The site on this CTCK domain-containing protein posed a mixed chemical problem: a short strand and adjoining loops presented nonpolar side chains among small polar residues and exposed backbone. A binder had to cover the greasy surface without leaving the polar groups short of hydrogen-bond partners.

Target sequence: MCFSFHLGTLDNKCTVQKNSTFLVSNGCISSAPVEITSCSGLCETSSIYSAEANALVHSCSCCQEMTTTKKEATLTCPDGSNISHSYIYIGSCGCKASDCSGQSTSLRRRRRRL

Starting binder, a 126-residue nanobody: EVQLVESGGGLVQAGDSLRLSCTASGRTSSILLTAWFRQAPGKEREFVSVINWRTRTTDYADSVRGRFSISADSAKNTVYLQMNSLKPEDTAVYYCAVYTGTEFVNINRLSDWTHWGQGTQVTVSS

The two are predicted to dock like this:
């Protein structure tokens, strides 16, 4: 999903979003919230004539993670014991090249079964 | 099933203190988190404070940190919000909410909270 609703180059760019989140797994819960990350924002698309191809060439990009790290959190279980829970932390987001039909056409072209 | 009743709201002057109560009944042993939210007229409901029942760890929105204090009395199944140094911008309906689920909970996503009280009005006059 790669377009801007604002005129010009405005603040809807692809960035890391951070949310305070309690992690819960199998009844175990983190004592404090941890920072959970996602990528959100707009990326450019184009349809440009290519003389070499003698055709329109489509270019799409999607807001995706550029760097990630693995993080661990300690969850406290009902019996007072602790478990370690690993999760992915997004360090940066950016616009990565994508199939222009990837999100929509992926659903239409190949209705993936579970 | 869990039921929640808030109490303790009222009309106070700026600088005053007020203590809200949220009493839970029903299947209260499933409660992992209890939080306070508030909603001013024309605004979205926003996070105020949370307590983790298992660890007694607390957290606060930046706008209330240092002025508000959350605590719990497990014998009474009650969570308190002590609100000190009240300001007119604290005027809102205050809601308590609990989390009893099994998936992670994003504090600011209201649909992640499984049960809500009906709210108590706090009005702070200048």
């Amino acid at each position: 999903m790669c377009f801007s609703f604002h005129l010009g180059t405005l603040d809807n760019k692809c960035t890391v979003q951070k949310n305070s989140t309690f992690l819960v797994s199998n009844g175990c819960i983190s004592s404090a919230p941890v920072e959970i990350t996602s990528c959100s924002g707009l990326c450019e698309t184009s349809s440009i004539y290519s003389a070499e191809a003698n055709a329109l060439v489509h270019s799409c990009s999607c807001c995706q993670e550029m760097t990630t790290t693995k993080k661990e959190a300690t969850l406290t279980c009902p019996d007072g014991s602790n478990i370690s829970h690993s999760y992915i932390y997004i360090g940066s987001c950016g616009c990565k090249a994508s199939d222009c039909s990837g999100q929509s056409t992926s659903l239409r072209r190949r209705r993936r079964r579970l | 099933e869990v039921q929640l009743v808030e109490s303790g709201g009222g009309l106070v002057q700026a600088g005053d203190s007020l203590r809200l109560s949220c009493t839970a009944s029903g299947r209260t042993s499933s409660i992992l988190l209890t939080a306070w939210f508030r909603q001013a007229p024309g605004k979205e409901r926003e996070f105020v404070s949370v307590i983790n029942w298992r660890t007694r760890t607390t957290d606060y929105a930046d706008s209330v940190r240092g002025r508000f204090s959350i605590s719990a009395d497990s014998a009474k199944n009650t969570v308190y919000l002590q609100m000190n140094s009240l300001k007119p911008e604290d005027t809102a309906v205050y809601y308590c909410a609990v989390y009893t689920g099994t998936e992670f909970v994003n504090i600011n996503r209201l649909s992640d909270w499984t049960h809500w009280g009906q709210g108590t009005q706090v009005t702070v006059s200048s």

All structures and effects on binding were computed, and none was tested by experiment. Numbering runs sequentially along each chain and follows no antibody scheme.

In the starting model, the binder's CDR3 loop lay along target residues Asn19 to Leu23, CDR1 met target Phe22 and Ile29, and CDR2 reached the target segments around Ser31 and Thr76. Each mutant was made from the best design so far and compared with it.

The first mutant, N106D/I107V, altered CDR3. Binder Asn106 had rested against target Asn19, while Ile107 had formed a backbone hydrogen bond with target Ser20 and touched Ser20, Phe22 and Pro33. Given these edits, the mutant was expected to fall short of the starting design in binding. It could not be placed reliably on the target, so its contacts were unknown. The added charge, the shorter nonpolar side chain or both may have been responsible.

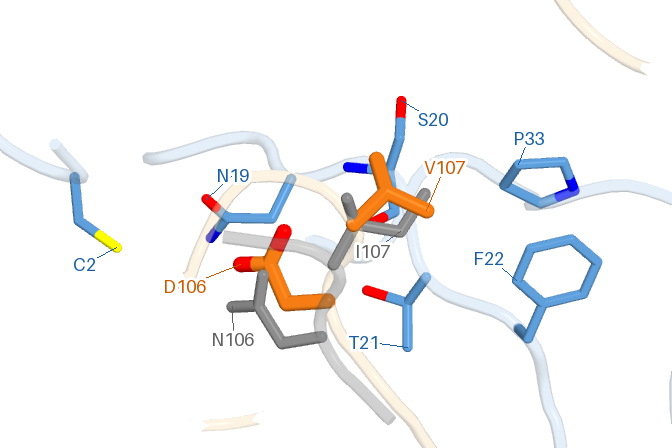
N106D/I107V is shown with old side chains in gray, new ones in orange, and target residues, including Asn19, Ser20, Phe22 and Pro33, in blue. Throughout, dashed lines are the polar contacts of just the one model drawn; the text goes by what most predictions agree on, which may be fewer bonds.

L32H replaced a CDR1 leucine that only grazed target Ile29. Compared with the starting design, it produced much looser predicted binding. No dependable arrangement of the complex emerged. So light a contact hardly explained the loss, although the leucine may also have helped to shape its own loop.

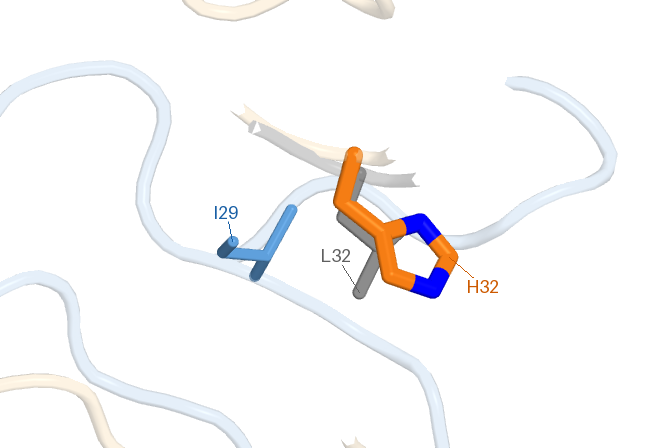
L32H is shown beside target Ile29.

N52W changed a CDR2 asparagine that hydrogen-bonded to the backbone of target Ser30 and Ser31. The modeled effect was a far looser hold on the target, and the binder's position became uncertain. Tryptophan was probably too bulky for this spot and unable to reproduce the bonding of the small amide.

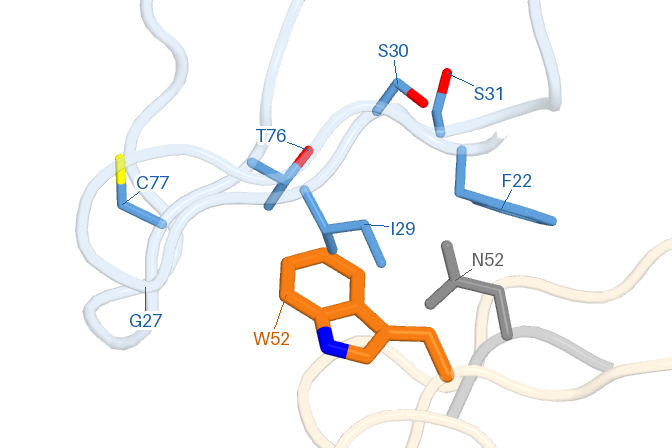
N52W is shown among target residues including Phe22, Ile29, Ser30 and Ser31.

T55H/I107V combined an edit at CDR2 Thr55, which lay against target Ser31 and Thr76, with the shortening of binder Ile107 beside target Ser20, Phe22 and Pro33. The estimate was that the pair weakened binding. New contacts could not be assigned. Both mutants containing Val107 had now lost ground, which suggested that isoleucine's extra carbon mattered, but neither isolated that edit.

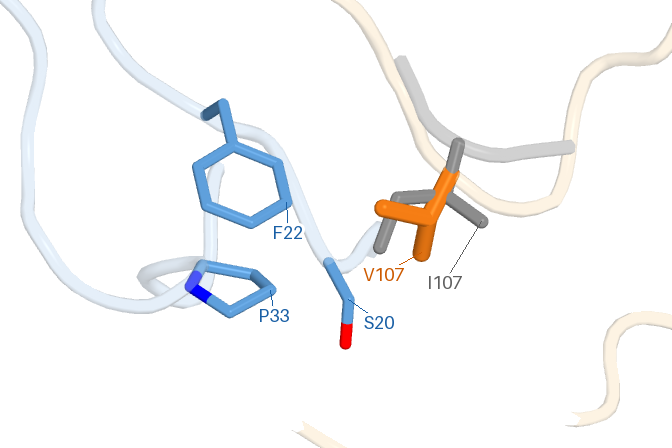
The I107V edit is shown with target Ser20, Phe22 and Pro33.

T55Y/Y99E put an aromatic ring in place of the same threonine, next to target Ser31 and Thr76, and an acid in place of CDR3 Tyr99, which brushed target Val24. Under these edits, predicted affinity fell sharply, and no trustworthy binding geometry was found. Crowding at binder position 55 or loss of the tyrosine's support for CDR3 was plausible, but the effects could not be separated.

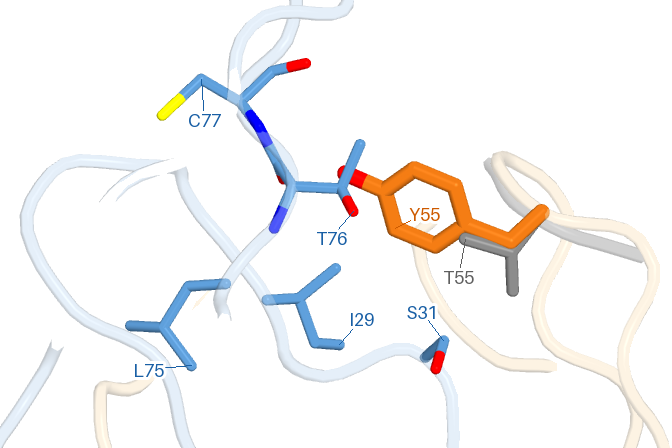
T55Y is shown with the mutant overlaid on the earlier design's pose, near target Ile29, Ser31 and Thr76.

R54Y/V105H edited two loops. CDR2 Arg54 had hydrogen-bonded to the backbone of target Gly27 and Thr76 and lain across Ile29, Thr76, Cys77 and Pro78. CDR3 Val105 had touched target Phe22 and paired with its backbone. With both replaced, the mutant was expected to bind less well than the starting design. Its placement was unresolved. It may have missed arginine's hydrogen-bond donors, or a polar imidazole may have suited the target's phenyl ring poorly.

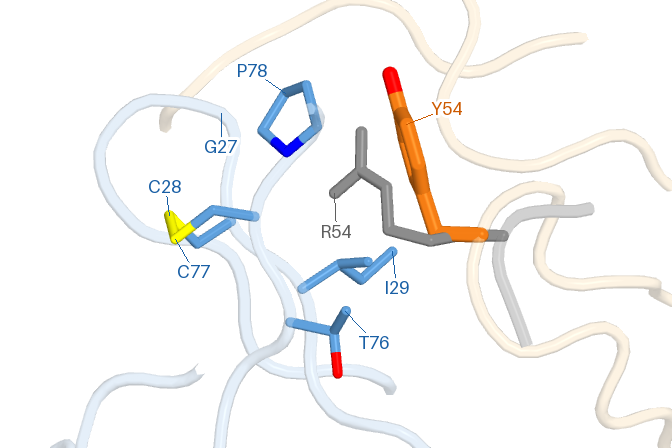
R54Y is shown with target Gly27 to Ile29 and Thr76 to Pro78.

N106I exchanged the CDR3 asparagine lying against target Asn19 for a branched hydrocarbon. Relative to the starting design, it produced tighter predicted binding and became the best design so far. Ile106 still touched target Asn19, so no new partner accounted for the gain. Isoleucine favors an extended backbone and may have steadied the neighboring binder residues that paired with the target's main chain.

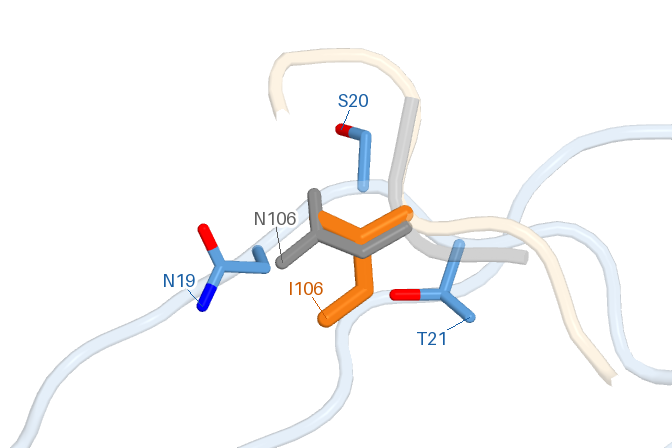
N106I is shown alongside target Asn19, Ser20 and Thr21.

On the N106I background, N52S/R54F replaced the CDR2 residues that bonded to the target backbone, Asn52 at Ser30 and Ser31, and Arg54 at Gly27 and Thr76. The computed effect was a looser hold. Phe54 still covered target Ile29 and Thr76 to Pro78, but Ser52 merely skimmed Ile29, and the hydrogen bonds from both positions were gone. Binder Thr55 also lost contact with target Ser31, while binder Leu32 reached target Val24. Nonpolar contact apparently could not make up for the lost polar bonds.

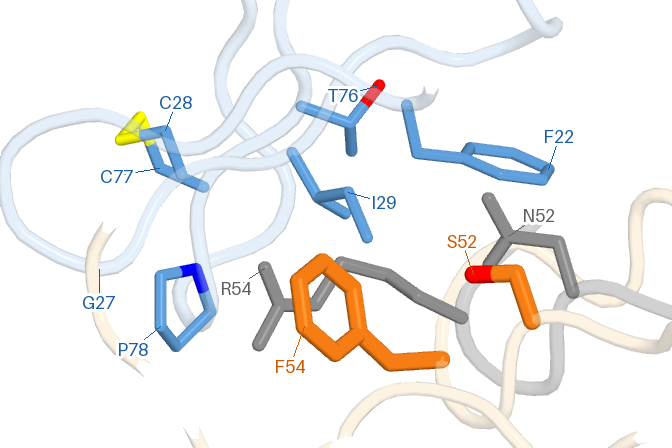
N52S/R54F is shown with target residues including Gly27, Ile29, Thr76 and Pro78.

N52H changed only the binder asparagine that bonded to the main chain of target Ser30 and Ser31. The prediction was that it greatly weakened binding, and the model gave no reliable contacts. Histidine can donate and accept hydrogen bonds, so the result suggested that this position depended on asparagine's size and geometry as well as its polarity.

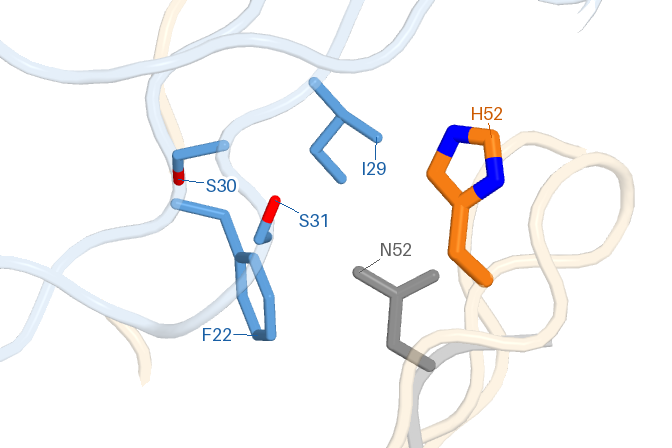
N52H is shown near target Phe22, Ile29, Ser30 and Ser31.

T58A trimmed a CDR2 threonine that had no persistent contact with the target. Under this edit, predicted affinity held about steady, and the N106I design remained the best so far. Ala58 likewise stayed clear of the target. Neighboring binder Thr57 stopped resting against target Ser31, apparently at little cost.

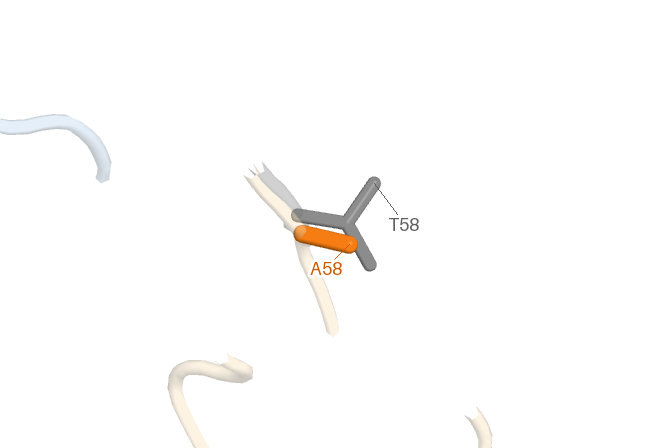
T58A is shown with no target residue close enough to be drawn.

I107P replaced the CDR3 isoleucine that paired with the backbone of target Ser20 and touched Phe22 and Pro33. Given proline here, the mutant was expected to fall far short of the best design so far in binding. The complex could not be modeled with confidence. Proline lacks a backbone NH and restricts the chain's conformation, either of which could have disrupted the pairing.

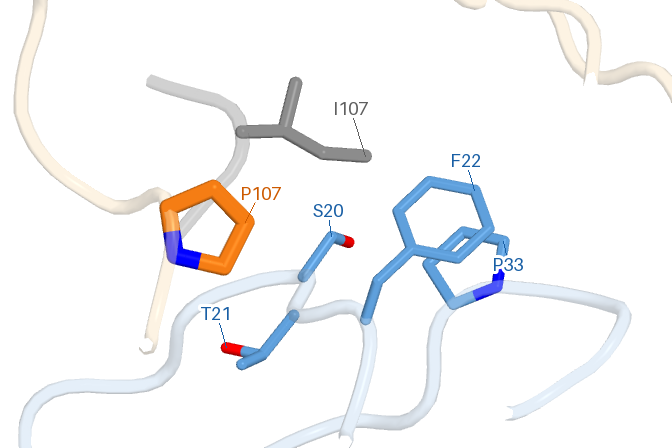
I107P is shown with the mutant overlaid on the earlier design's pose, beside target Ser20, Thr21, Phe22 and Pro33.

V50I added a carbon to a CDR2 valine that sat against target Phe22. When compared with the best design so far, it produced looser modeled binding. Ile50 met the same ring, so the contacts did not explain the decline. The space there may have been too snug for a larger side chain.

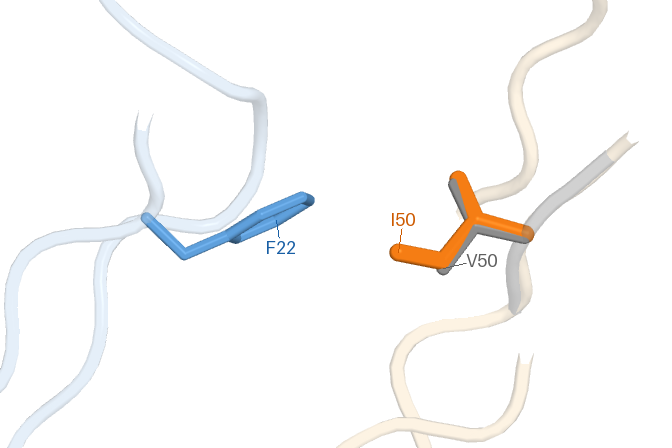
V50I is shown at target Phe22, with the old binder overlaid on the new pose.

L32R introduced a charge at the CDR1 leucine, which in the N106I design leaned on target Ile29. The predicted effect on the binder's hold was a severe loosening, with no well-defined position on the target. Together with L32H, this suggested that the position needed a nonpolar side chain, perhaps because polar groups were costly to remove from water there.

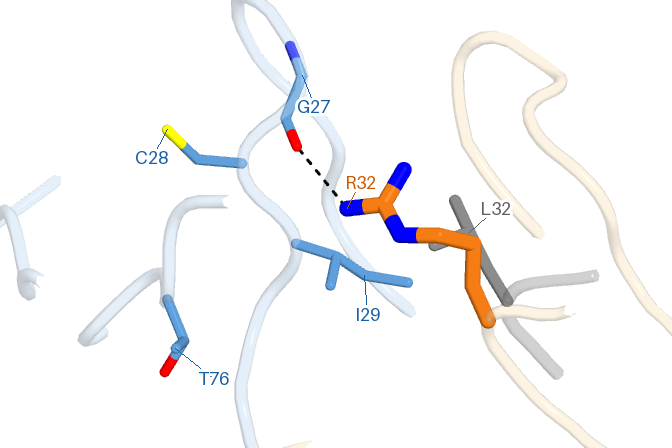
L32R is shown with target Gly27, Cys28, Ile29 and Thr76.

E103F swapped a CDR3 glutamate at the fringe of target Val24 for an aromatic residue. The estimate was that binding stayed essentially unchanged, and the edit was not kept. Phe103 made equally marginal contact, although binder Ile106 now also touched target Thr21. The position was probably too peripheral for extra nonpolar surface to count.

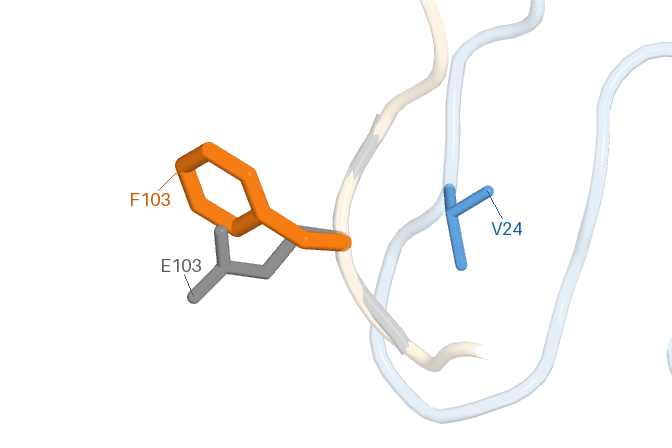
E103F is shown near target Val24.

V105L lengthened the CDR3 valine that touched target Phe22 and hydrogen-bonded to it, backbone to backbone. Under this edit, computed affinity went up, and N106I/V105L became the best design so far. Leu105 preserved both kinds of interaction and gained no new partner. Its longer side chain may simply have fitted the ring more closely.

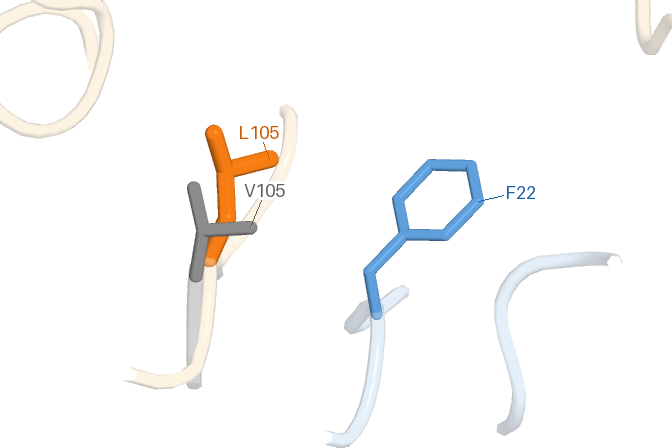
V105L is shown against target Phe22.

T57L replaced a CDR2 threonine that abutted target Ser31. With leucine there, the mutant was expected to bind less tightly than the N106I/V105L design. Leu57 still touched the serine, leaving the cause unclear. A larger side chain without a hydroxyl may have been a poorer match for this polar patch.

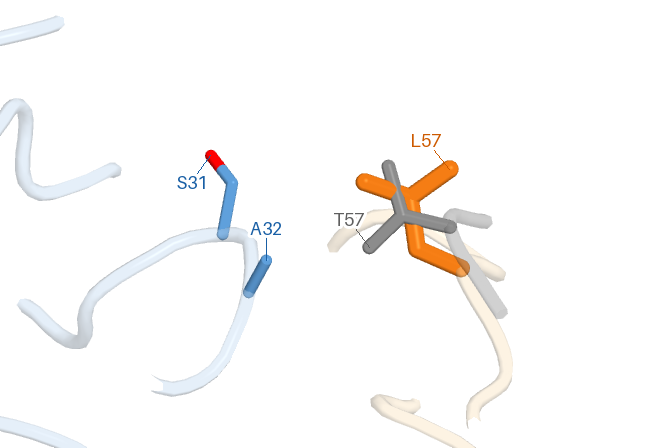
T57L is shown beside target Ser31 and Ala32.

I107P was then made in the N106I/V105L design, where binder Ile107 still engaged target Ser20, Phe22 and Pro33. Compared with that design, it produced much looser predicted binding. This time the contacts could be read. Pro107 kept only target Phe22, losing Pro33 and the backbone bond to Ser20. Binder Asp59 also parted from target Pro33, while binder Ile106 gained target Thr21. The missing bond supported the inference that proline broke the backbone pairing.

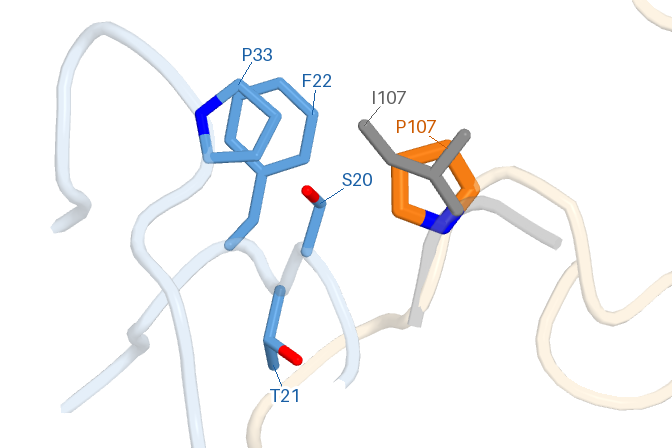
I107P is shown with target Ser20, Thr21, Phe22 and Pro33.

T58A/F104N joined the edit at CDR2 Thr58, which lacked any lasting target contact, to one at CDR3 Phe104, which lay on target Thr21. The modeled effect was a tighter hold, and both edits were kept. Asn104 rested against target Leu23 and hydrogen-bonded to the backbone of Val24. Ala58 stayed out of the interface, and binder Thr57 again lost its packing against target Ser31. Because T58A alone had been about neutral, F104N and its new bond were the likelier source of the gain, although that edit was never tested alone.

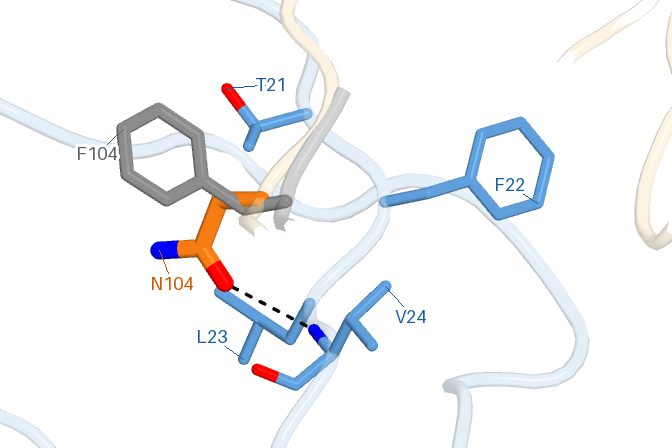
F104N is shown along target Thr21, Phe22, Leu23 and Val24.

The best design overall therefore carried T58A/F104N/V105L/N106I. It was predicted to bind far better than the starting nanobody, and its interface was modeled with moderate confidence.

Final sequence: EVQLVESGGGLVQAGDSLRLSCTASGRTSSILLTAWFRQAPGKEREFVSVINWRTRTADYADSVRGRFSISADSAKNTVYLQMNSLKPEDTAVYYCAVYTGTENLIINRLSDWTHWGQGTQVTVSS

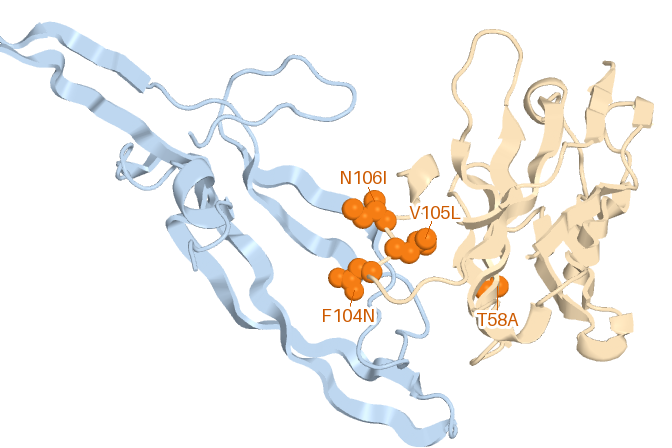
The final complex is shown with the target in pale blue, the binder in pale orange, and the side chains changed by T58A/F104N/V105L/N106I as orange spheres.

Overall, the predictions favored a binder that hydrogen-bonded to the target's exposed backbone while covering target Phe22 and Ile29 with closely fitting aliphatic side chains. In CDR3, this meant Leu105 and Ile107 pairing with the backbone of target Phe22 and Ser20, a branched nonpolar Ile106 between them, and probably a small amide at position 104 to reach the backbone of target Val24. In CDR2, it meant a compact Asn52 for the backbone of target Ser30 and Ser31, and a long donor, Arg54, for that of Gly27 and Thr76. Threonine was retained at binder positions 55 and 57, the latter bonding to the backbone of target Ser31 in the final model, though positions 54 and 55 were varied only alongside other edits. Binder Leu32, Val50 and the untested Leu33 completed the nonpolar cover, while positions 58 and 103 tolerated the changes tried. The predictions weighed most heavily against proline at binder position 107, bulky rings at 52, polar or charged residues at 32 and the T55Y/Y99E pair, and less heavily against larger aliphatic side chains at 50 and 57.